Design review of a nanobody against the Tk-subtilisin propeptide

Target, the propeptide of Tk-subtilisin from Thermococcus kodakarensis: GEQNTIRVIVSVDKAKFNPHEVLGIGGHIVYQFKLIPAVVVDVPANAVGKLKKMPGVEKVEFDHQAVLP

Starting nanobody, numbered sequentially rather than by an antibody scheme: QVQLVESGGGLVQAGGSLRLSCAASGSISSILVMGWYRQAPGKERELVAAILTGSGSTYYADSVKGRFTISRDNAKNTVYLQMNSLKPEDTAVYYCAADVFLETGLYWGQGTQVTVSS

Here is the predicted structure of the unmutated complex.
């Protein structure tokens, strides 16, 4: 597998969310949705708790469709 | 390619209801989000409501919360916008849109007119 990396959809408040903070917890942005204020993020599984607490993060959810190549 | 076809627009009195439909066809397996934008004369196109095709999570503009409901029929690849308690300010062309994973642009329908008379 993917070295304990999990792919999630993160709903954000654009006024508060800083995408560079995702790098600080060992993650990175895979895709930025154009229709909704959300991003697809790869993040270490043990950092999901930090991601959920990050300023501007409103919801973190797994979506199996976002893991397709 | 993805094709989006809207229907259900029309003229309605304030306080009334309409239901918009958007059917998606073509290469639909990578659509992650479907939704509705609207554009009133002289204004920019704005998000109304959107739904994640996988989880069913929904997003709404503040101006429509409690009045509009987006839903999806997975078997038909169709999204609906139920619009209740309509106001004259809801008058606009409503566009269906699809956000396809890892593609640069959005797919748009041709739009359907909703006119709310006082």
């Amino acid at each position: 597998g993917e070295q304990n990396t999990i792919r999630v959809i993160v709903s954000v408040d654009k006024a508060k969310f800083n995408p560079h903070e995702v790098l600080g917890i060992g993650g990175h942005i895979v895709y930025q949705f154009k229709l909704i204020p959300a991003v697809v993020v790869d993040v270490p599984a043990n950092a999901v708790g930090k991601l959920k607490k990050m300023p501007g993060v409103e919801k973190v959810e797994f979506d199996h469709q976002a893991v397709l190549p | 390619q993805v094709q989006l076809v809207e229907s259900g627009g029309g003229l309605v009195q304030a306080g009334g209801s309409l239901r918009l439909s958007c059917a998606a066809s073509g290469s639909i397996s990578s659509i992650l989000v479907m939704g509705w934008y609207r554009q009133a004369p002289g204004k920019e196109r704005e998000l109304v409501a959107a739904i994640l095709t996988g989880s069913g999570s929904t997003y709404y503009a503040d101006s429509v919360k409690g009045r509009f409901t987006i839903s999806r029929d997975n078997a038909k690849n169709t999204v609906y916008l139920q619009m209740n308690s309509l106001k004259p300010e809801d008058t606009a062309v409503y566009y269906c849109a699809a956000d396809v994973f890892l593609e640069t642009g959005l797919y748009w329908g041709q739009g359907t007119q909703v006119t709310v008379s006082s």

The site spanned the target's strands and neighboring loops. Binder CDR1 and CDR3 gathered around target Y31, F33, K34 and L35, while CDR2 reached target I9, S11, K59, E61 and Q65. All structures and binding outcomes here were computed, not measured.

Substitutions always refer to the binder. Each variant was built on and compared with the reference, the best design up to that point.

A50W with L106Y seemed to diminish predicted affinity. In CDR2, W50 pressed against target I36, which alanine had only grazed, while binder Y59 lost its contacts with target I36 and S11. The tryptophan may have crowded out its neighbor. Y106 in CDR3 kept the leucine's contacts with target K34 and L35.

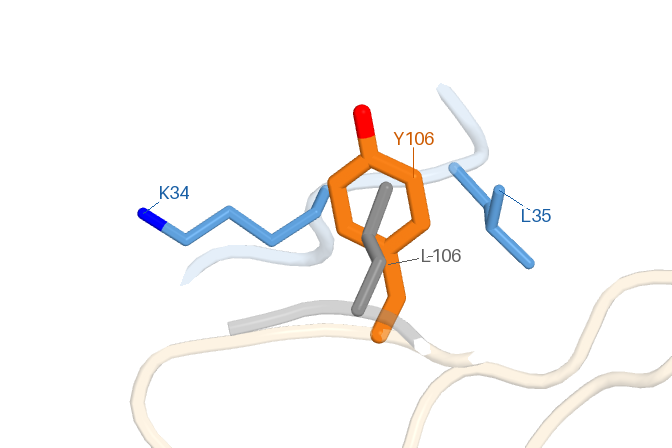
L106Y beside target K34 and L35, with the old side chain gray, the new one orange and target residues blue. In every panel, a dashed line is a polar contact in that particular model; a bond that most other predictions lack is treated as absent in the text.

V33A with S57T likely favored complex formation in the model, and this variant became the reference. The smaller A33 in CDR1 kept target F33 but gave up L35 and I36, and T57 retained serine's hydrogen bonds to target K59 and E61. Binder L32 gained contact with target Y31, and binder L52 with target F33, so trimming the valine may have let nearby side chains settle closer.

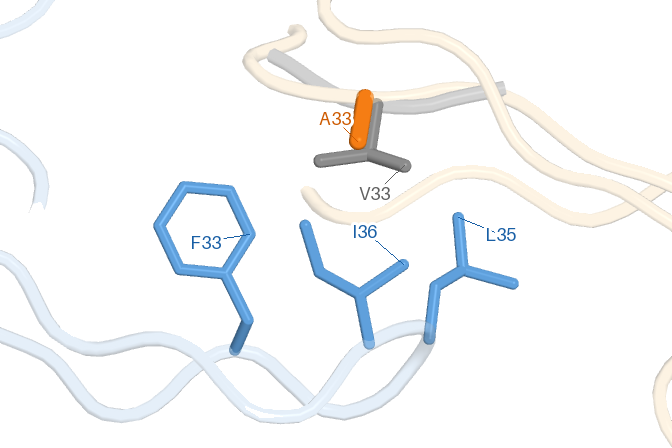
V33A with target F33, L35 and I36.

For A50I, T104N and L106Y, the predicted advantage lay with the reference by a wide margin. I50 added contact with target L35 and I36, Y106 lost target L35, and N104 stayed peripheral. Even new hydrogen bonds from binder Y37 and G105 did not compensate. Enlarging position 50 and replacing L106 had again come together, so neither could be blamed alone.

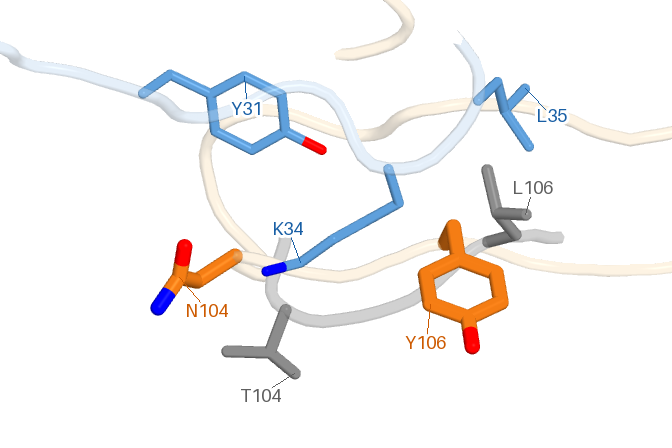
L106Y and T104N near target Y31, K34 and L35.

Carrying T57Y, F101Y and L102Q, the modelled complex appeared less stable than the reference. Y57 kept the hydrogen bond to target K59 but not to E61, which also lost its bond to binder S55. Y101 left target V30 for L68 and P69, and Q102 remained marginal. The loss of E61's hydroxyl partners may have outweighed a new salt bridge from binder D99 to target K34.

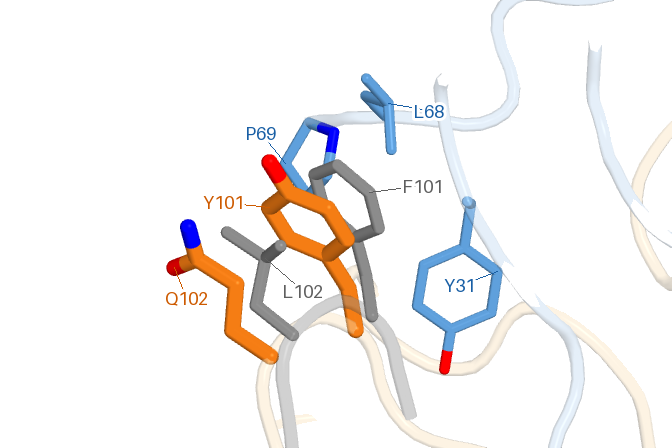
F101Y and L102Q with target Y31, L68 and P69, the old binder laid onto the new pose.

L32T with T57S seemed to lower predicted affinity. The shorter, more polar T32 held target Y31 and F33 but exchanged Q65 and A66 for V67. S57 bonded to target E61 without reaching K59. Either loss could have mattered, and the salt bridge between binder D99 and target K34 again brought no net gain.

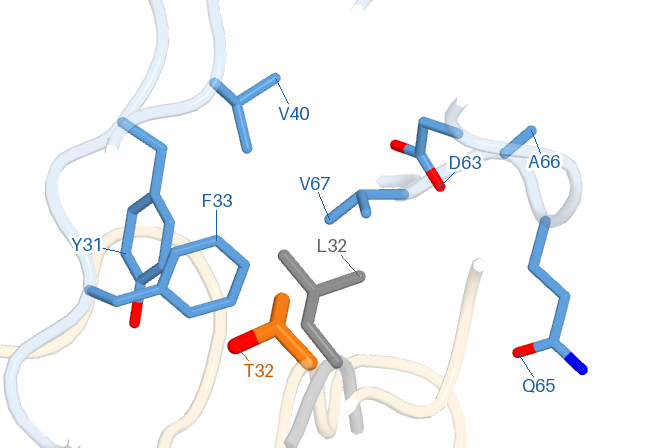
L32T among target residues including Y31, F33, Q65, A66 and V67.

I28T, T53I and L102G together were predicted to favor complex formation, and all were carried into the new reference. I53 in CDR2 replaced a hydrogen bond to target Q65 with packing against it. An exposed hydrogen bond competes with water, so a nonpolar contact may have served better. Positions 28 and 102 had little or no target contact before or after, though indirect contributions remained possible.

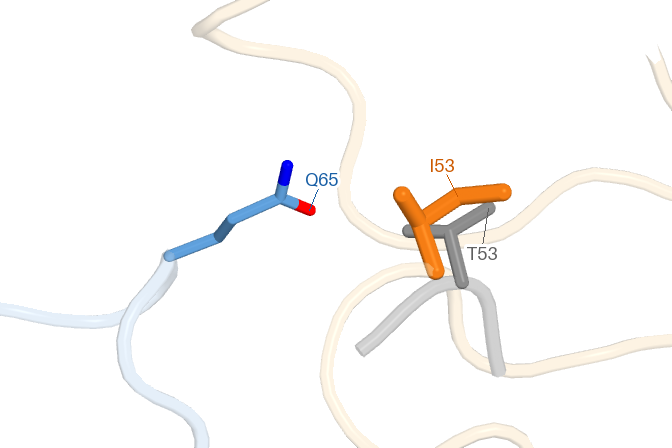
T53I beside target Q65.

G35I, I53F and S55I left the reference far ahead in predicted binding. The variant could not be placed reliably on the target, so its contacts were unknown. Chemically, I55 could not supply serine's hydrogen bond to target E61, F53 added bulk near target Q65, and I35 introduced a branched side chain where glycine had sat near target L35.

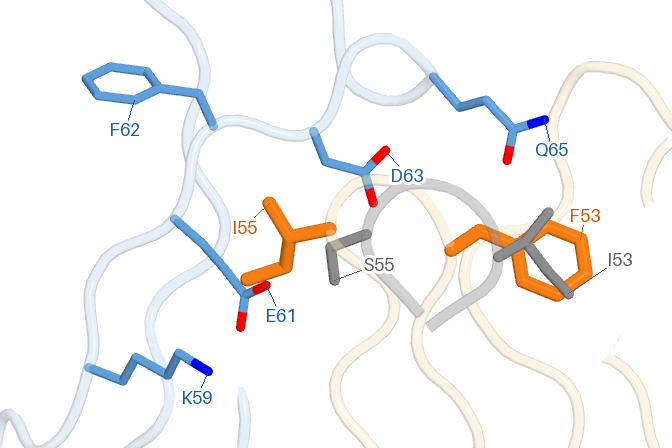
S55I and I53F near target K59, E61 and Q65, the variant laid onto the earlier design's pose.

With I31Y and G102R, the computed complex appeared less stable than the reference. Binder position 31 only brushed target Q65, and position 102 only brushed target Y31, both before and after. The contacts did not explain the decline.

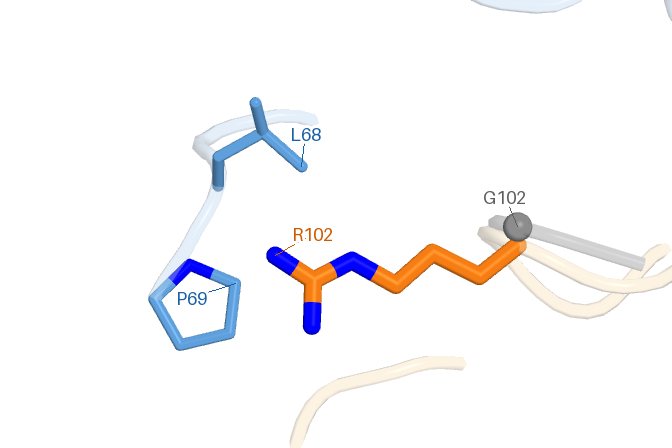
G102R shown with target L68 and P69.

S55G with T57Q seemed to diminish predicted affinity sharply. Removing both hydroxyls cost their hydrogen bonds to target K59 and E61, which the longer glutamine did not replace. The pose shifted, and in CDR3, D99 and V100 lost contacts with target Y31, as did F101 with target V30. This suggested that the small CDR2 hydroxyls helped position the whole binder.

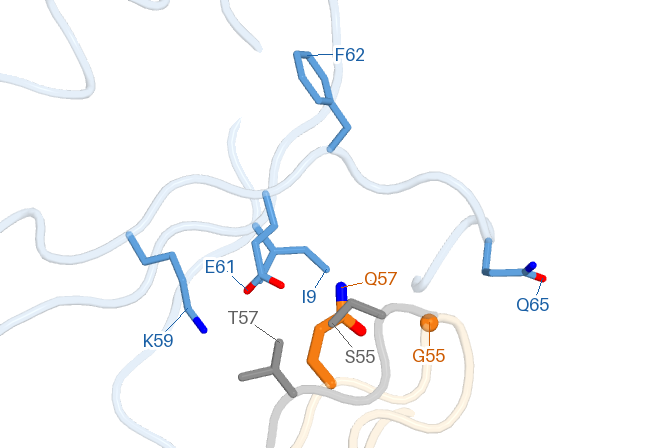
T57Q and S55G with target residues including K59, E61 and Q65.

S55N, D99E and E103R likely disfavored complex formation in the model. N55 left target E61 to lie against Q65 and V67. E99 preserved aspartate's hydrogen bonds but lost its packing with target L35, and R103 stayed at the margin. The binder moved, losing A33's contact with target F33 and V100's backbone bond to target Y31. Even these chemically mild changes at 55 and 99 may have upset a fit that depended on side-chain length.

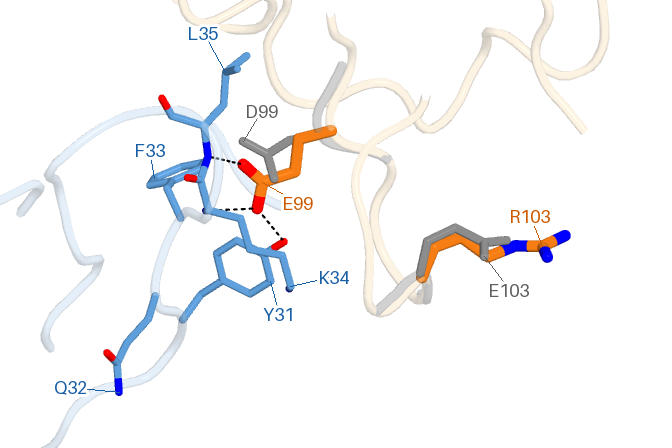
D99E and E103R near target Y31, F33, K34 and L35, the old binder laid onto the new pose.

Against I53Q, Y59L and E103I, the reference held a large predicted advantage. Q53 made no lasting contact where isoleucine had rested on target Q65. L59 lost the hydrogen bond to target S11 and scarcely reached I36, while I103 remained peripheral. The weakened CDR2 contacts were the likeliest cause.

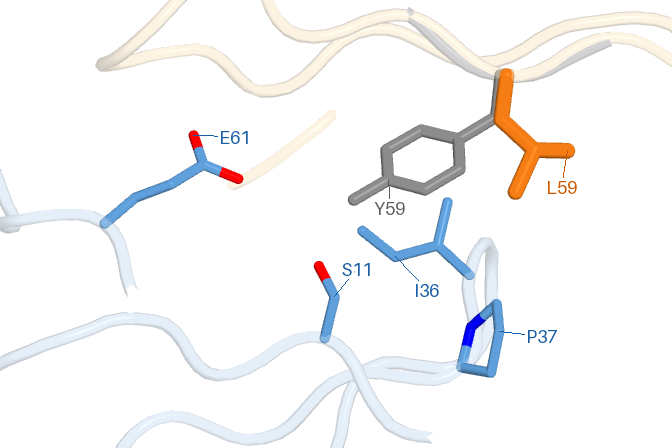
Y59L with target S11, I36, P37 and E61.

Carrying L52F and L106Q, the modelled complex appeared much less stable than the reference. F52 kept leucine's contacts with target I9, F33 and I36 and added A38 and E61. However, polar Q106 lost target L35, and binder D99 lost its hydrogen bond to target Y31. The larger ring may have wedged the surfaces apart, or L35 may have needed its leucine partner.

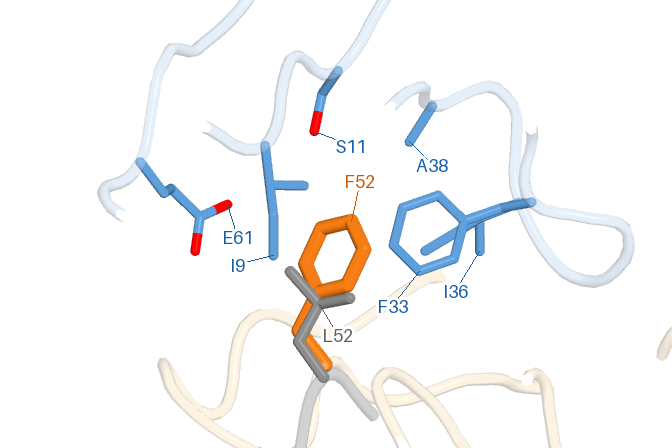
L52F among target I9, S11, F33, I36, A38 and E61.

A33D, G54Y and T104S seemed to reduce predicted affinity. D33 added packing and hydrogen bonds to the backbone of target L35 and I36, while Y54 and S104 made only glancing contact. The pose shifted, breaking the bonds from binder S55 to target E61 and from binder Y59 to target S11. Burying a carboxylate beside hydrophobic residues may have cost more than its new bonds returned.

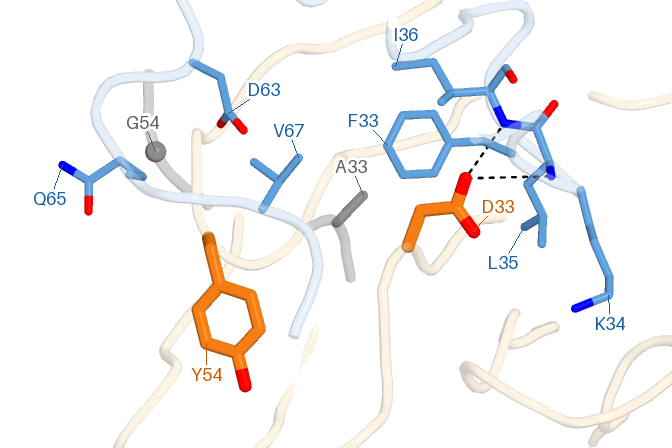
A33D and G54Y with target residues including F33, L35, I36, Q65 and V67.

G54F, A97M and F101M were predicted to disfavor complex formation. Each added contact: F54 with target H64 and Q65, M97 with target L35, and M101 with target V40 while retaining V30 and Y31. The contacts gave no clear reason for the result, although losing glycine's backbone freedom or phenylalanine's rigid ring could have contributed.

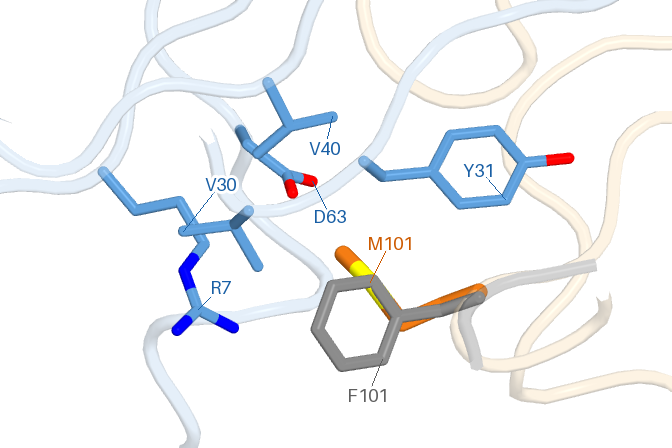
F101M with target R7, V30, Y31, V40 and D63.

Y59F with T104Y roughly tied the reference in predicted binding and was not carried forward. F59 lost the hydrogen bond to target S11 but still lay against I36, and Y104 gained a backbone hydrogen bond to target K34. Set beside the Y59L variant, this suggested that the ring mattered more than its hydroxyl, unless the new bond masked a loss.

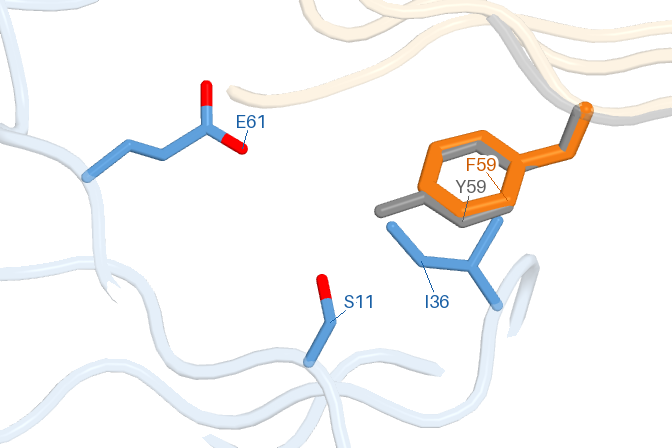
Y59F with target S11, I36 and E61.

With A50Y, T57N and V100M, the computed complex appeared far less stable than the reference, and no dependable binding geometry emerged. Y50 added bulk where alanine had skimmed target L35 and I36, and N57 removed the hydroxyl serving target K59 and E61. Either was a plausible cause. V100 had bonded to target Y31 through its backbone, leaving the effect of methionine unclear.

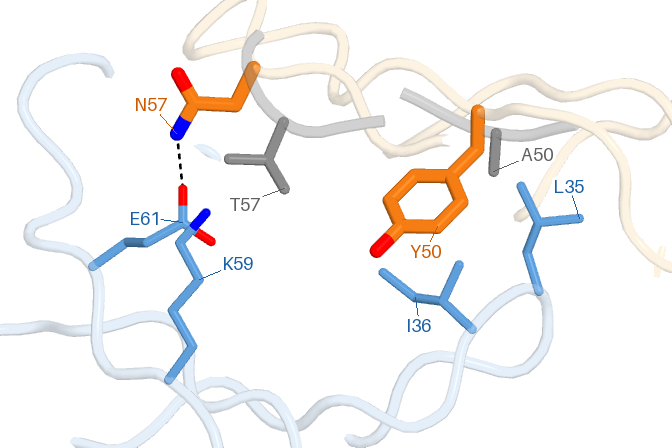
T57N and A50Y with target L35, I36, K59 and E61.

The best design carried I28T, V33A, T53I, S57T and L102G. Its predicted binding was far better than that of the start, with moderate confidence in the modelled interface.

Final sequence: QVQLVESGGGLVQAGGSLRLSCAASGSTSSILAMGWYRQAPGKERELVAAILIGSGTTYYADSVKGRFTISRDNAKNTVYLQMNSLKPEDTAVYYCAADVFGETGLYWGQGTQVTVSS

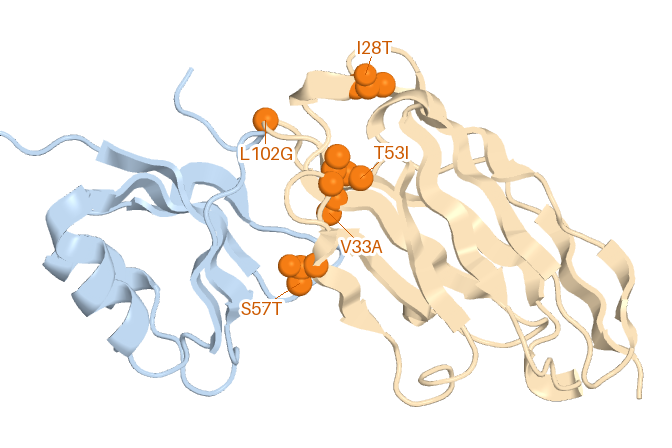
The whole final complex, target pale blue and binder pale orange, with side chains that differ from the start as orange spheres.

Because substitutions were always tested in groups, preferences at single positions remained inferences. The predictions favored a binder that held the target's Y31 to L35 stretch with D99, which bonded to the Y31 side chain and the backbone of K34 and L35. Nonpolar binder residues surrounded this center: L32 and a small A33 at target F33, F101 at target V30 and Y31, and L106 at target K34 and L35. In CDR2, they favored leucine at 52 against target I9, F33 and I36, isoleucine at 53 against target Q65, and an aromatic ring at 59 against target I36. Target K59 and E61 were best served by small hydroxyl side chains, serine at 55 and threonine at 57.

The changes to avoid were added bulk at binder A50, L52 or G54, a charge at 33, and replacement of S55, T57 or L106. Extra contacts, including a salt bridge to target K34, did not by themselves signal better predicted binding.